Designing a helical minibinder against FliE

The target is FliE, a protein of the flagellar hook-basal body complex in Pseudomonadota.

Target sequence: MPVESIKQQVMSALDGAATSSVASPTDAKAFTDLVGGAVEGALEKQKLAETLSIQATQDPQSVNMQDLITAVSQAELSLQTMVTMRDKTVEAYTKIMDMPI

Starting design: MREEILRGLEELIEVNQRIIEDLKEAEKKSKSGKRRRILRSAYLSFHGLKEEFKEVAERFKRFL

In silico complex, binder last:
Amino acid sequence: MPVESIKQQVMSALDGAATSSVASPTDAKAFTDLVGGAVEGALEKQKLAETLSIQATQDPQSVNMQDLITAVSQAELSLQTMVTMRDKTVEAYTKIMDMPI
Amino acid sequence: MREEILRGLEELIEVNQRIIEDLKEAEKKSKSGKRRRILRSAYLSFHGLKEEFKEVAERFKRFL
Repeated sequence: MPVESIKQQVMSALDGAATSSVASPTDAKAFTDLVGGAVEGALEKQKLAETLSIQATQDPQSVNMQDLITAVSQAELSLQTMVTMRDKTVEAYTKIMDMPI
Repeated sequence: MREEILRGLEELIEVNQRIIEDLKEAEKKSKSGKRRRILRSAYLSFHGLKEEFKEVAERFKRFL
């Protein structure tokens, strides 16, 4: 059996095994930028909710419950958005990394 | 920017915890049963989301 035929089969198998592209540095930077923006927005919502929650501990009658619920809900939505973003990112990453050879 | 994001994730958890504690304290100080139920519902919902978010924050830290 010729050595060239065996080498060609092995090199083809190695090329097939190495066909998966890993996530590029550009994808990692896009993820980092997305997370950074979400963190900043979430912190803004959380600090607003904290202002009202502190007021509620000091003078519960002074706090409008509708305003408190709204602020807490906005903070919850901002965190839920980050949870959803994690799920979408993990799903995309898993599909890329688990591609069959 | 990575260090700033990591600090922000930790701050989110800390602020969230403080809000939960504040809502619990406000519930104890409220004389209205309706106000107490609203405050309890809010901090229970926030606590559940905080626990889920702690896992999210750990995952993000591993990616960064």

The starting design has 64 residues and lays two helices against a largely helical target surface. Helix 1 runs from target T32 past L43, Q46 and E50 to T57, forming salt bridges through its E11 and R18. Helix 2 returns from target M65 past V72, L79 and M82 to V90, presenting mostly hydrophobic side chains. All structures and binding effects described here come from computation rather than measurement.

Each variant is built on, and compared with, the best design so far, called the incumbent. Residues belong to the binder unless identified as the target's.

Variant 1. For the L39R variant, the interface with the target is predicted to be far weaker. In the starting design, L39 of helix 2 rests against target M65, whereas with arginine the model finds no reliable placement for the binder. There are no new contacts to inspect, but a charged side chain is plausibly a poor partner for this nonpolar patch. The incumbent stands.

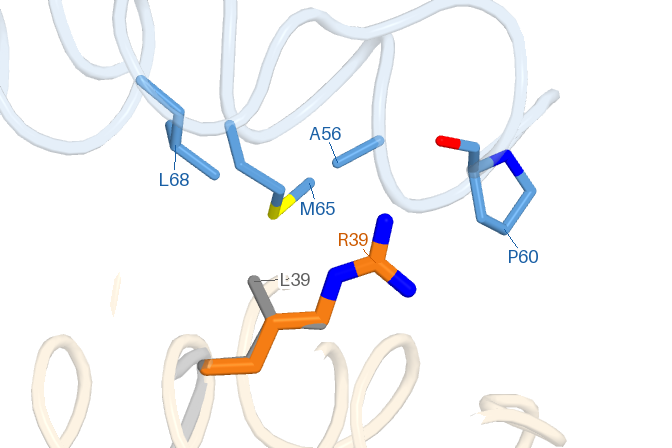
L39R overlaid on the earlier design's pose near target A56, P60, M65 and L68, with the old side chain gray, the new one orange and target residues blue. Throughout, dashed lines are the polar contacts of just the one model drawn; only those that persist from model to model count as bonds in the text.

Variant 2. The combination of I5L, V15R and L64T likely disfavors complex formation. R15 gains a salt bridge to target E50, but E11 loses its own to target K47. L5 shifts from target T32 and G36 to V35 and V39, and the small, polar T64 gives up the leucine's hold on target F31 and T32. A new ion pair evidently need not offset losses elsewhere, and the mutations are dropped.

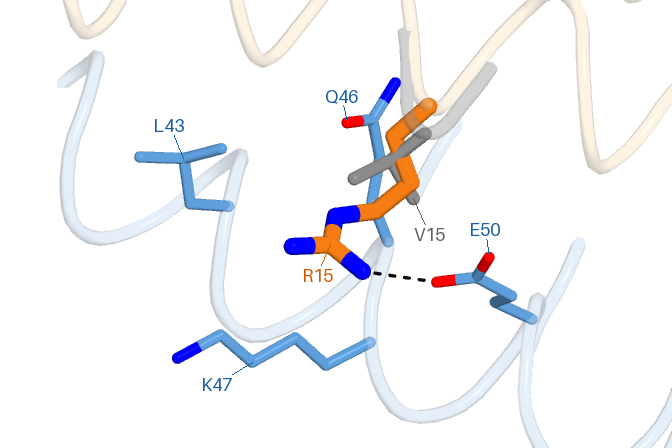
V15R beside target L43, Q46, K47 and E50.

Variant 3. Together, L23K, L39M and R59K render the binder far less potent in the prediction, and none is kept. The original residues touch target S53 and L68 (L23), M65 (L39), and R86 and V90 (R59), but the variant cannot be placed with confidence. L23K is a reasonable suspect, since it brings a charge toward target L68 while the other mutations are conservative, but its effect is not isolated.

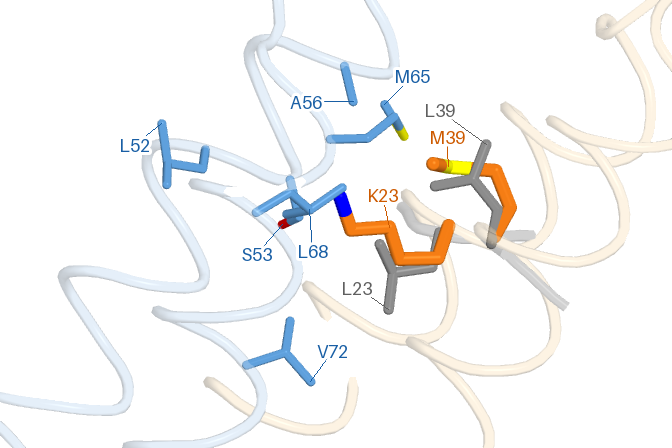
L23K and L39M overlaid on the earlier design's pose near target S53, A56, M65 and L68.

Variant 4. The R59A variant is predicted to bind the target far better. R59, late in helix 2, lies against target R86 and V90, while alanine touches only R86. Removing a long, positive side chain from beside a target arginine probably relieves repulsion or crowding. The wider interface also adjusts: N16 gains a hydrogen bond to target Q46 and A42 meets target L68, although L12 and I19 lose some packing. This variant becomes the incumbent.

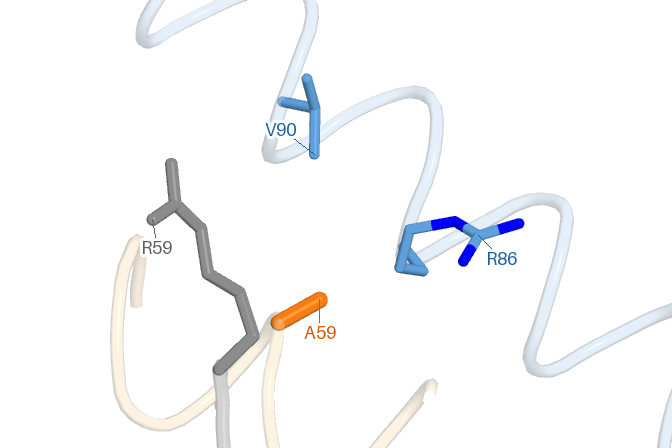
R59A beside target R86 and V90.

Variant 5. What D22N, L49Q and V56I do to predicted binding, relative to the incumbent, is improve it. N22 keeps the hydrogen bond to target S53 while removing a negative charge near target E50. Q49 retains the leucine's contacts with target A75, E76 and L79 and adds a hydrogen bond to target Q46. The larger I56 reaches target V83 as well as M82 and R86. Any of these could contribute, and all three join R59A in the new incumbent.

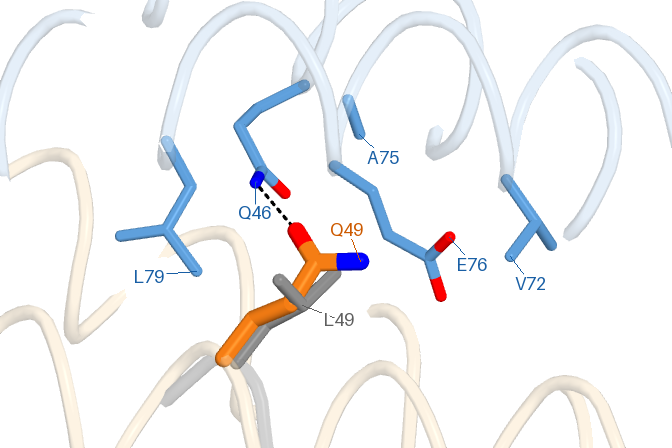
L49Q among target Q46, V72, A75, E76 and L79.

Variant 6. Carrying V15Y, the binder forms a predicted interaction that roughly matches the incumbent's. Valine touches target Q46 and E50, and the tyrosine extends this to L43 and K47. However, E11 loses both its packing against target L43 and its salt bridge to target K47. The ring appears to take over a neighbor's surface with no net gain, so V15 stays.

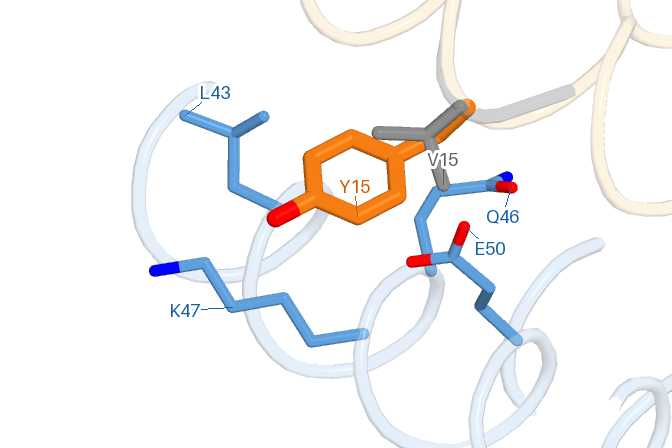
V15Y beside target L43, Q46, K47 and E50.

Variant 7. For the variant with S32A, R62S and F63M, the modelled interface is weaker. Positions 32 and 62 have no persistent target contact before or after, which directs suspicion to position 63. Methionine still reaches target V90 and Y93 and adds T89, but F60 loses target M85 and L64 loses target T89. A flexible chain may support this end of the binder less well than a rigid ring. The incumbent is retained.

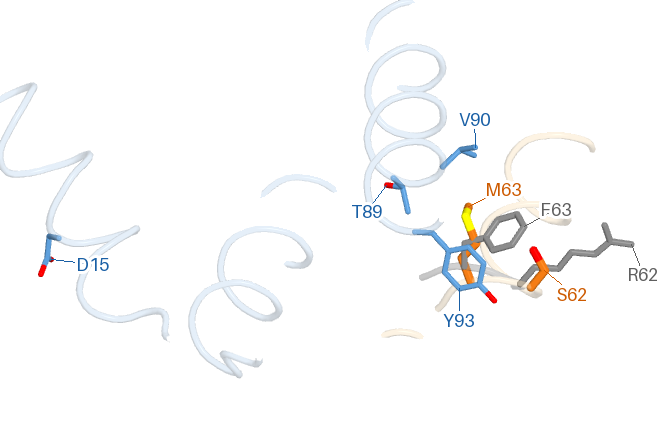
F63M and R62S with target D15, T89, V90 and Y93.

Variant 8. G8V, A26H and F63M together likely disfavor complex formation by a wide margin. V8 presses against target V39 and L43, which glycine only grazes, and H26 reaches target P60 as well as A56. M63 behaves as in the previous variant. Meanwhile, both L9 and L12 lose target M82, suggesting that the added bulk displaces helix 1 from this hydrophobic partner. The set is discarded.

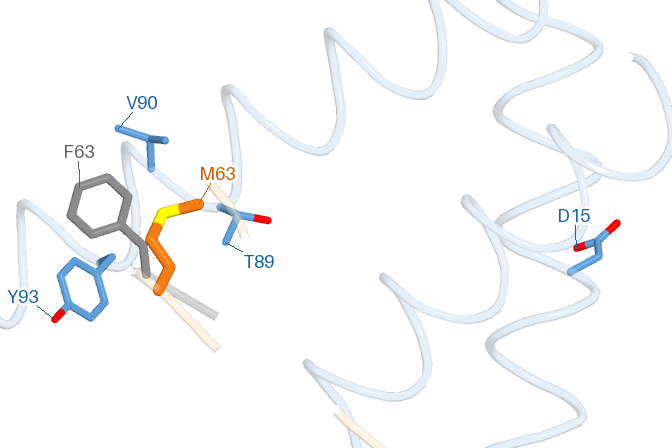
F63M with target D15, T89, V90 and Y93.

Variant 9. M1Q, N16Y and I38F render the binder neither clearly more nor less potent in the prediction, although its pose shifts. Q1 leaves target T32 and D33, and Y16 exchanges the hydrogen bond to target Q46 for contact with target T89. F38 leaves target M65 and I69 for S24, P25, I96, M99 and I101. Because the arrangement differs, the result says little about these side chains in the original site. The incumbent remains.

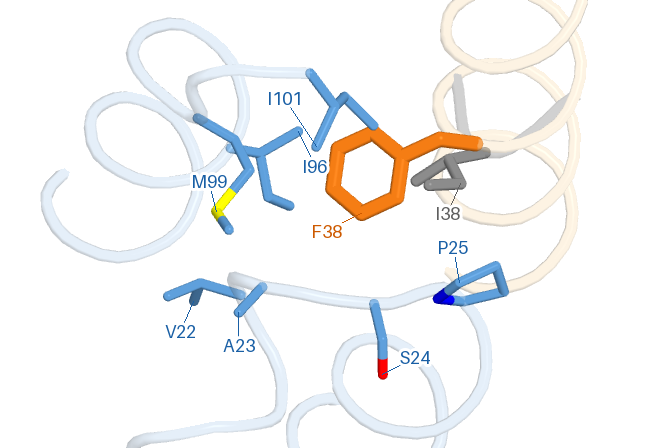
I38F, with the old binder overlaid on the new pose, near target S24, P25, I96, M99 and I101.

Variant 10. The variant combining L9A, I38Y and L39V is expected to bind the target about as well as the incumbent. Y38 preserves the contacts with target M65 and I69, and V39 still meets target M65. A9 loses target M82 and only brushes target V39. Alongside variant 1, this suggests that position 39 tolerates a smaller nonpolar residue more readily than a charged one. The mutations are not adopted.

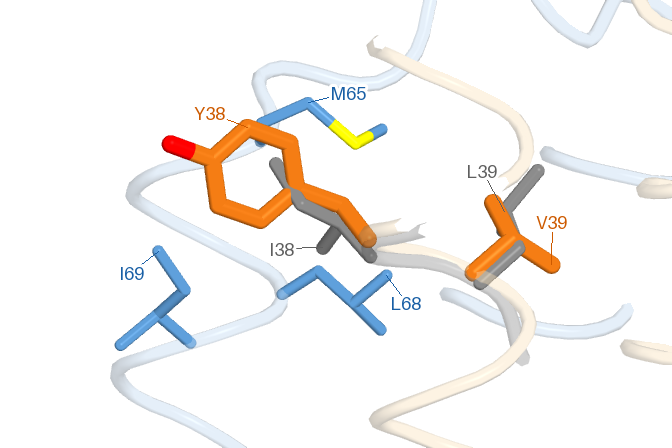
I38Y and L39V against target M65, L68 and I69.

Variant 11. What K29T, I56F and F63I do to computed binding is reduce it sharply. T29 loses the lysine's hydrogen bond to the backbone of target T57 and its contact with target P60. F56 trades target V83 for V35, while I63 touches target T89 in place of V90 and Y93. A new salt bridge from E55 to target R86 does not compensate. With both ends of the interface disturbed, no single mutation can be blamed, and none is kept.

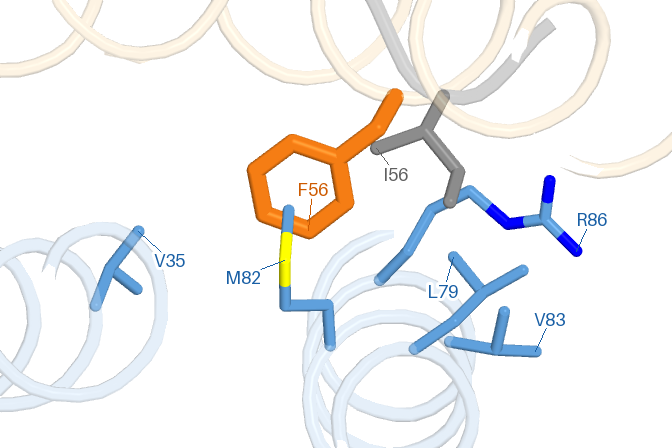
I56F among target V35, L79, M82, V83 and R86.

Variant 12. Carrying F46I, E52R and F63N, the binder forms a weaker predicted interaction than the incumbent does. F46 spans target A49, V72 and A75, whereas isoleucine reaches only V72. R52 touches target L79 as the glutamate does, and the polar N63 exchanges target V90 for T89 while keeping Y93. S45 also loses its hydrogen bond to target E76. Reduced nonpolar coverage after the removal of two rings is a plausible cause. The incumbent holds.

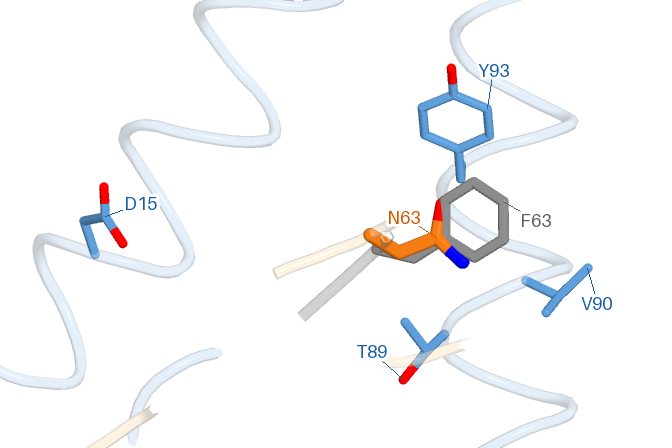
F63N with target D15, T89, V90 and Y93.

Variant 13. For the variant with V15G, A59L and F60V, the interface is predicted to be weaker. F60 nestles among target V35, M85, R86 and T89, but valine makes no lasting contact there. G15 loses target E50 and scarcely reaches Q46, and glycine also tends to destabilize helices. L59, despite its size, touches only target R86, as alanine does. Lost packing at positions 60 and 15 probably matters, and the variant is set aside.

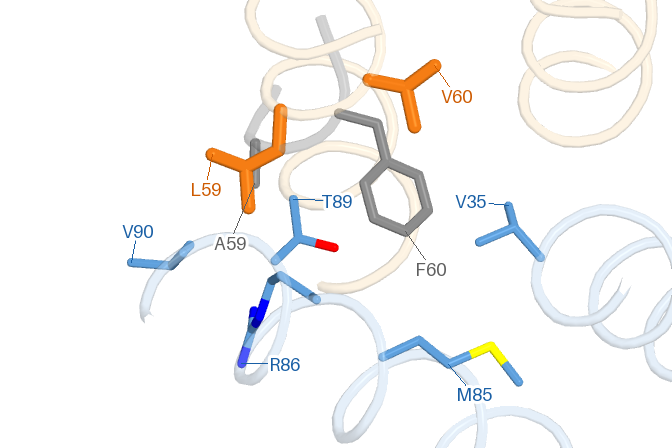
F60V and A59L with target V35, M85, R86, T89 and V90.

Variant 14. R35Y likely leaves complex formation essentially unaffected. R35, at the start of helix 2, donates hydrogen bonds to the backbone of target P60 and V63 and lies against Q61 and M65. Tyrosine gives up those bonds but covers target P60, Q61 and M65, and S30 gains contact with target P60. Packing thus seems able to stand in for hydrogen bonding here. With no predicted advantage from the change, R35 stays.

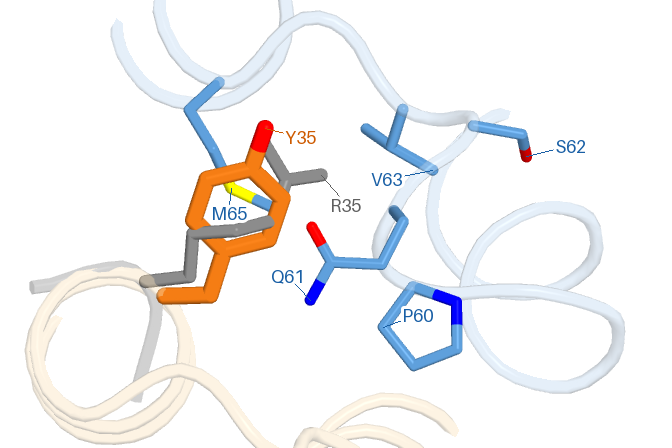
R35Y beside target P60, Q61, S62, V63 and M65.

Variant 15. K29R, R35N and Q49A render the binder less potent in the model. R29 bonds to the backbone of target T57 and Q58 but leaves P60. The short N35 retains only target M65, offering neither arginine's hydrogen bonds nor tyrosine's coverage. Alanine at position 49 loses the bond to target Q46 and nearly all of the glutamine's packing, and S45 loses its bond to target E76. The two shortened side chains are the likelier causes, and the incumbent is unchanged.

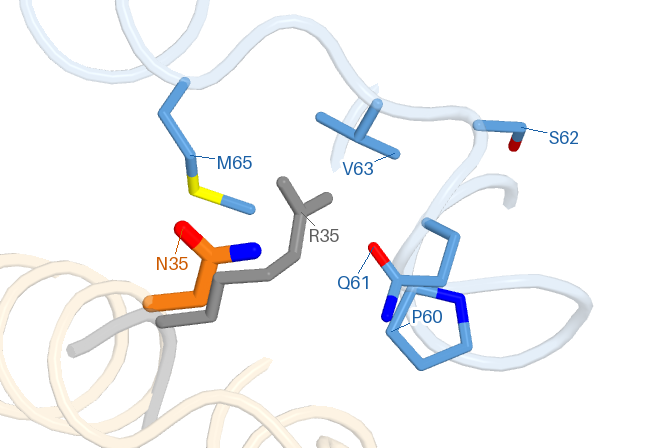
R35N beside target P60, Q61, S62, V63 and M65.

Variant 16. The L23F variant is predicted to bind the target about as well. Phenylalanine keeps the leucine's contacts with target S53 and L68 and adds target A56, but L39 loses target M65 and A42 loses target L68. The site appears to accept a larger hydrophobic group at some cost to its neighbors, so L23 is retained.

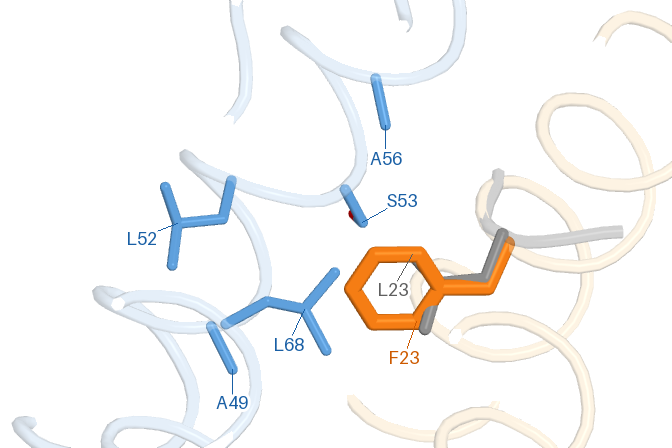
L23F among target A49, L52, S53, A56 and L68.

The best design overall is variant 5, which carries D22N, L49Q, V56I and R59A. It has a confidently modelled interface and is predicted to bind far better than the starting design.

Final design: MREEILRGLEELIEVNQRIIENLKEAEKKSKSGKRRRILRSAYLSFHGQKEEFKEIAEAFKRFL

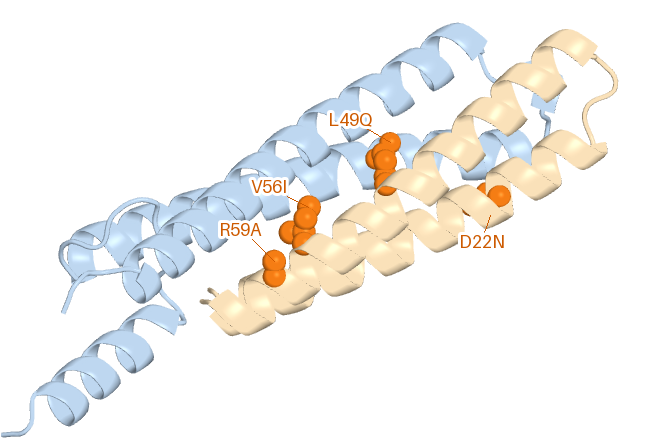
The final complex, with the target pale blue, the binder pale orange and the side chains that differ from the start shown as orange spheres.

For this target, the predictions favor a continuous hydrophobic face. L12, F53 and I56 gather around target M82, while L23, I38 and L39 cover the patch formed by target M65, L68 and I69. Phenylalanines at positions 46, 60 and 63 meet target V72, M85 and Y93, respectively. Every variant that replaces one of these rings fares worse, although each also carries other mutations.

Around this face, the predictions favor polar side chains matched to their neighbors: N16 and Q49 bond to target Q46, a neutral N22 bonds to target S53, and R18 pairs with target E50. Position 35 suits a side chain large enough to reach the target loop around P60, whether arginine or tyrosine. The clearest single gain comes from a small, uncharged residue at position 59, beside target R86. The models argue against arginine there or at position 39 and, less directly, against charge at position 23 or small side chains at positions 49 and 60. Extra bulk at positions 15 and 23 brings no predicted benefit, apparently because it displaces contacts that neighboring residues already make.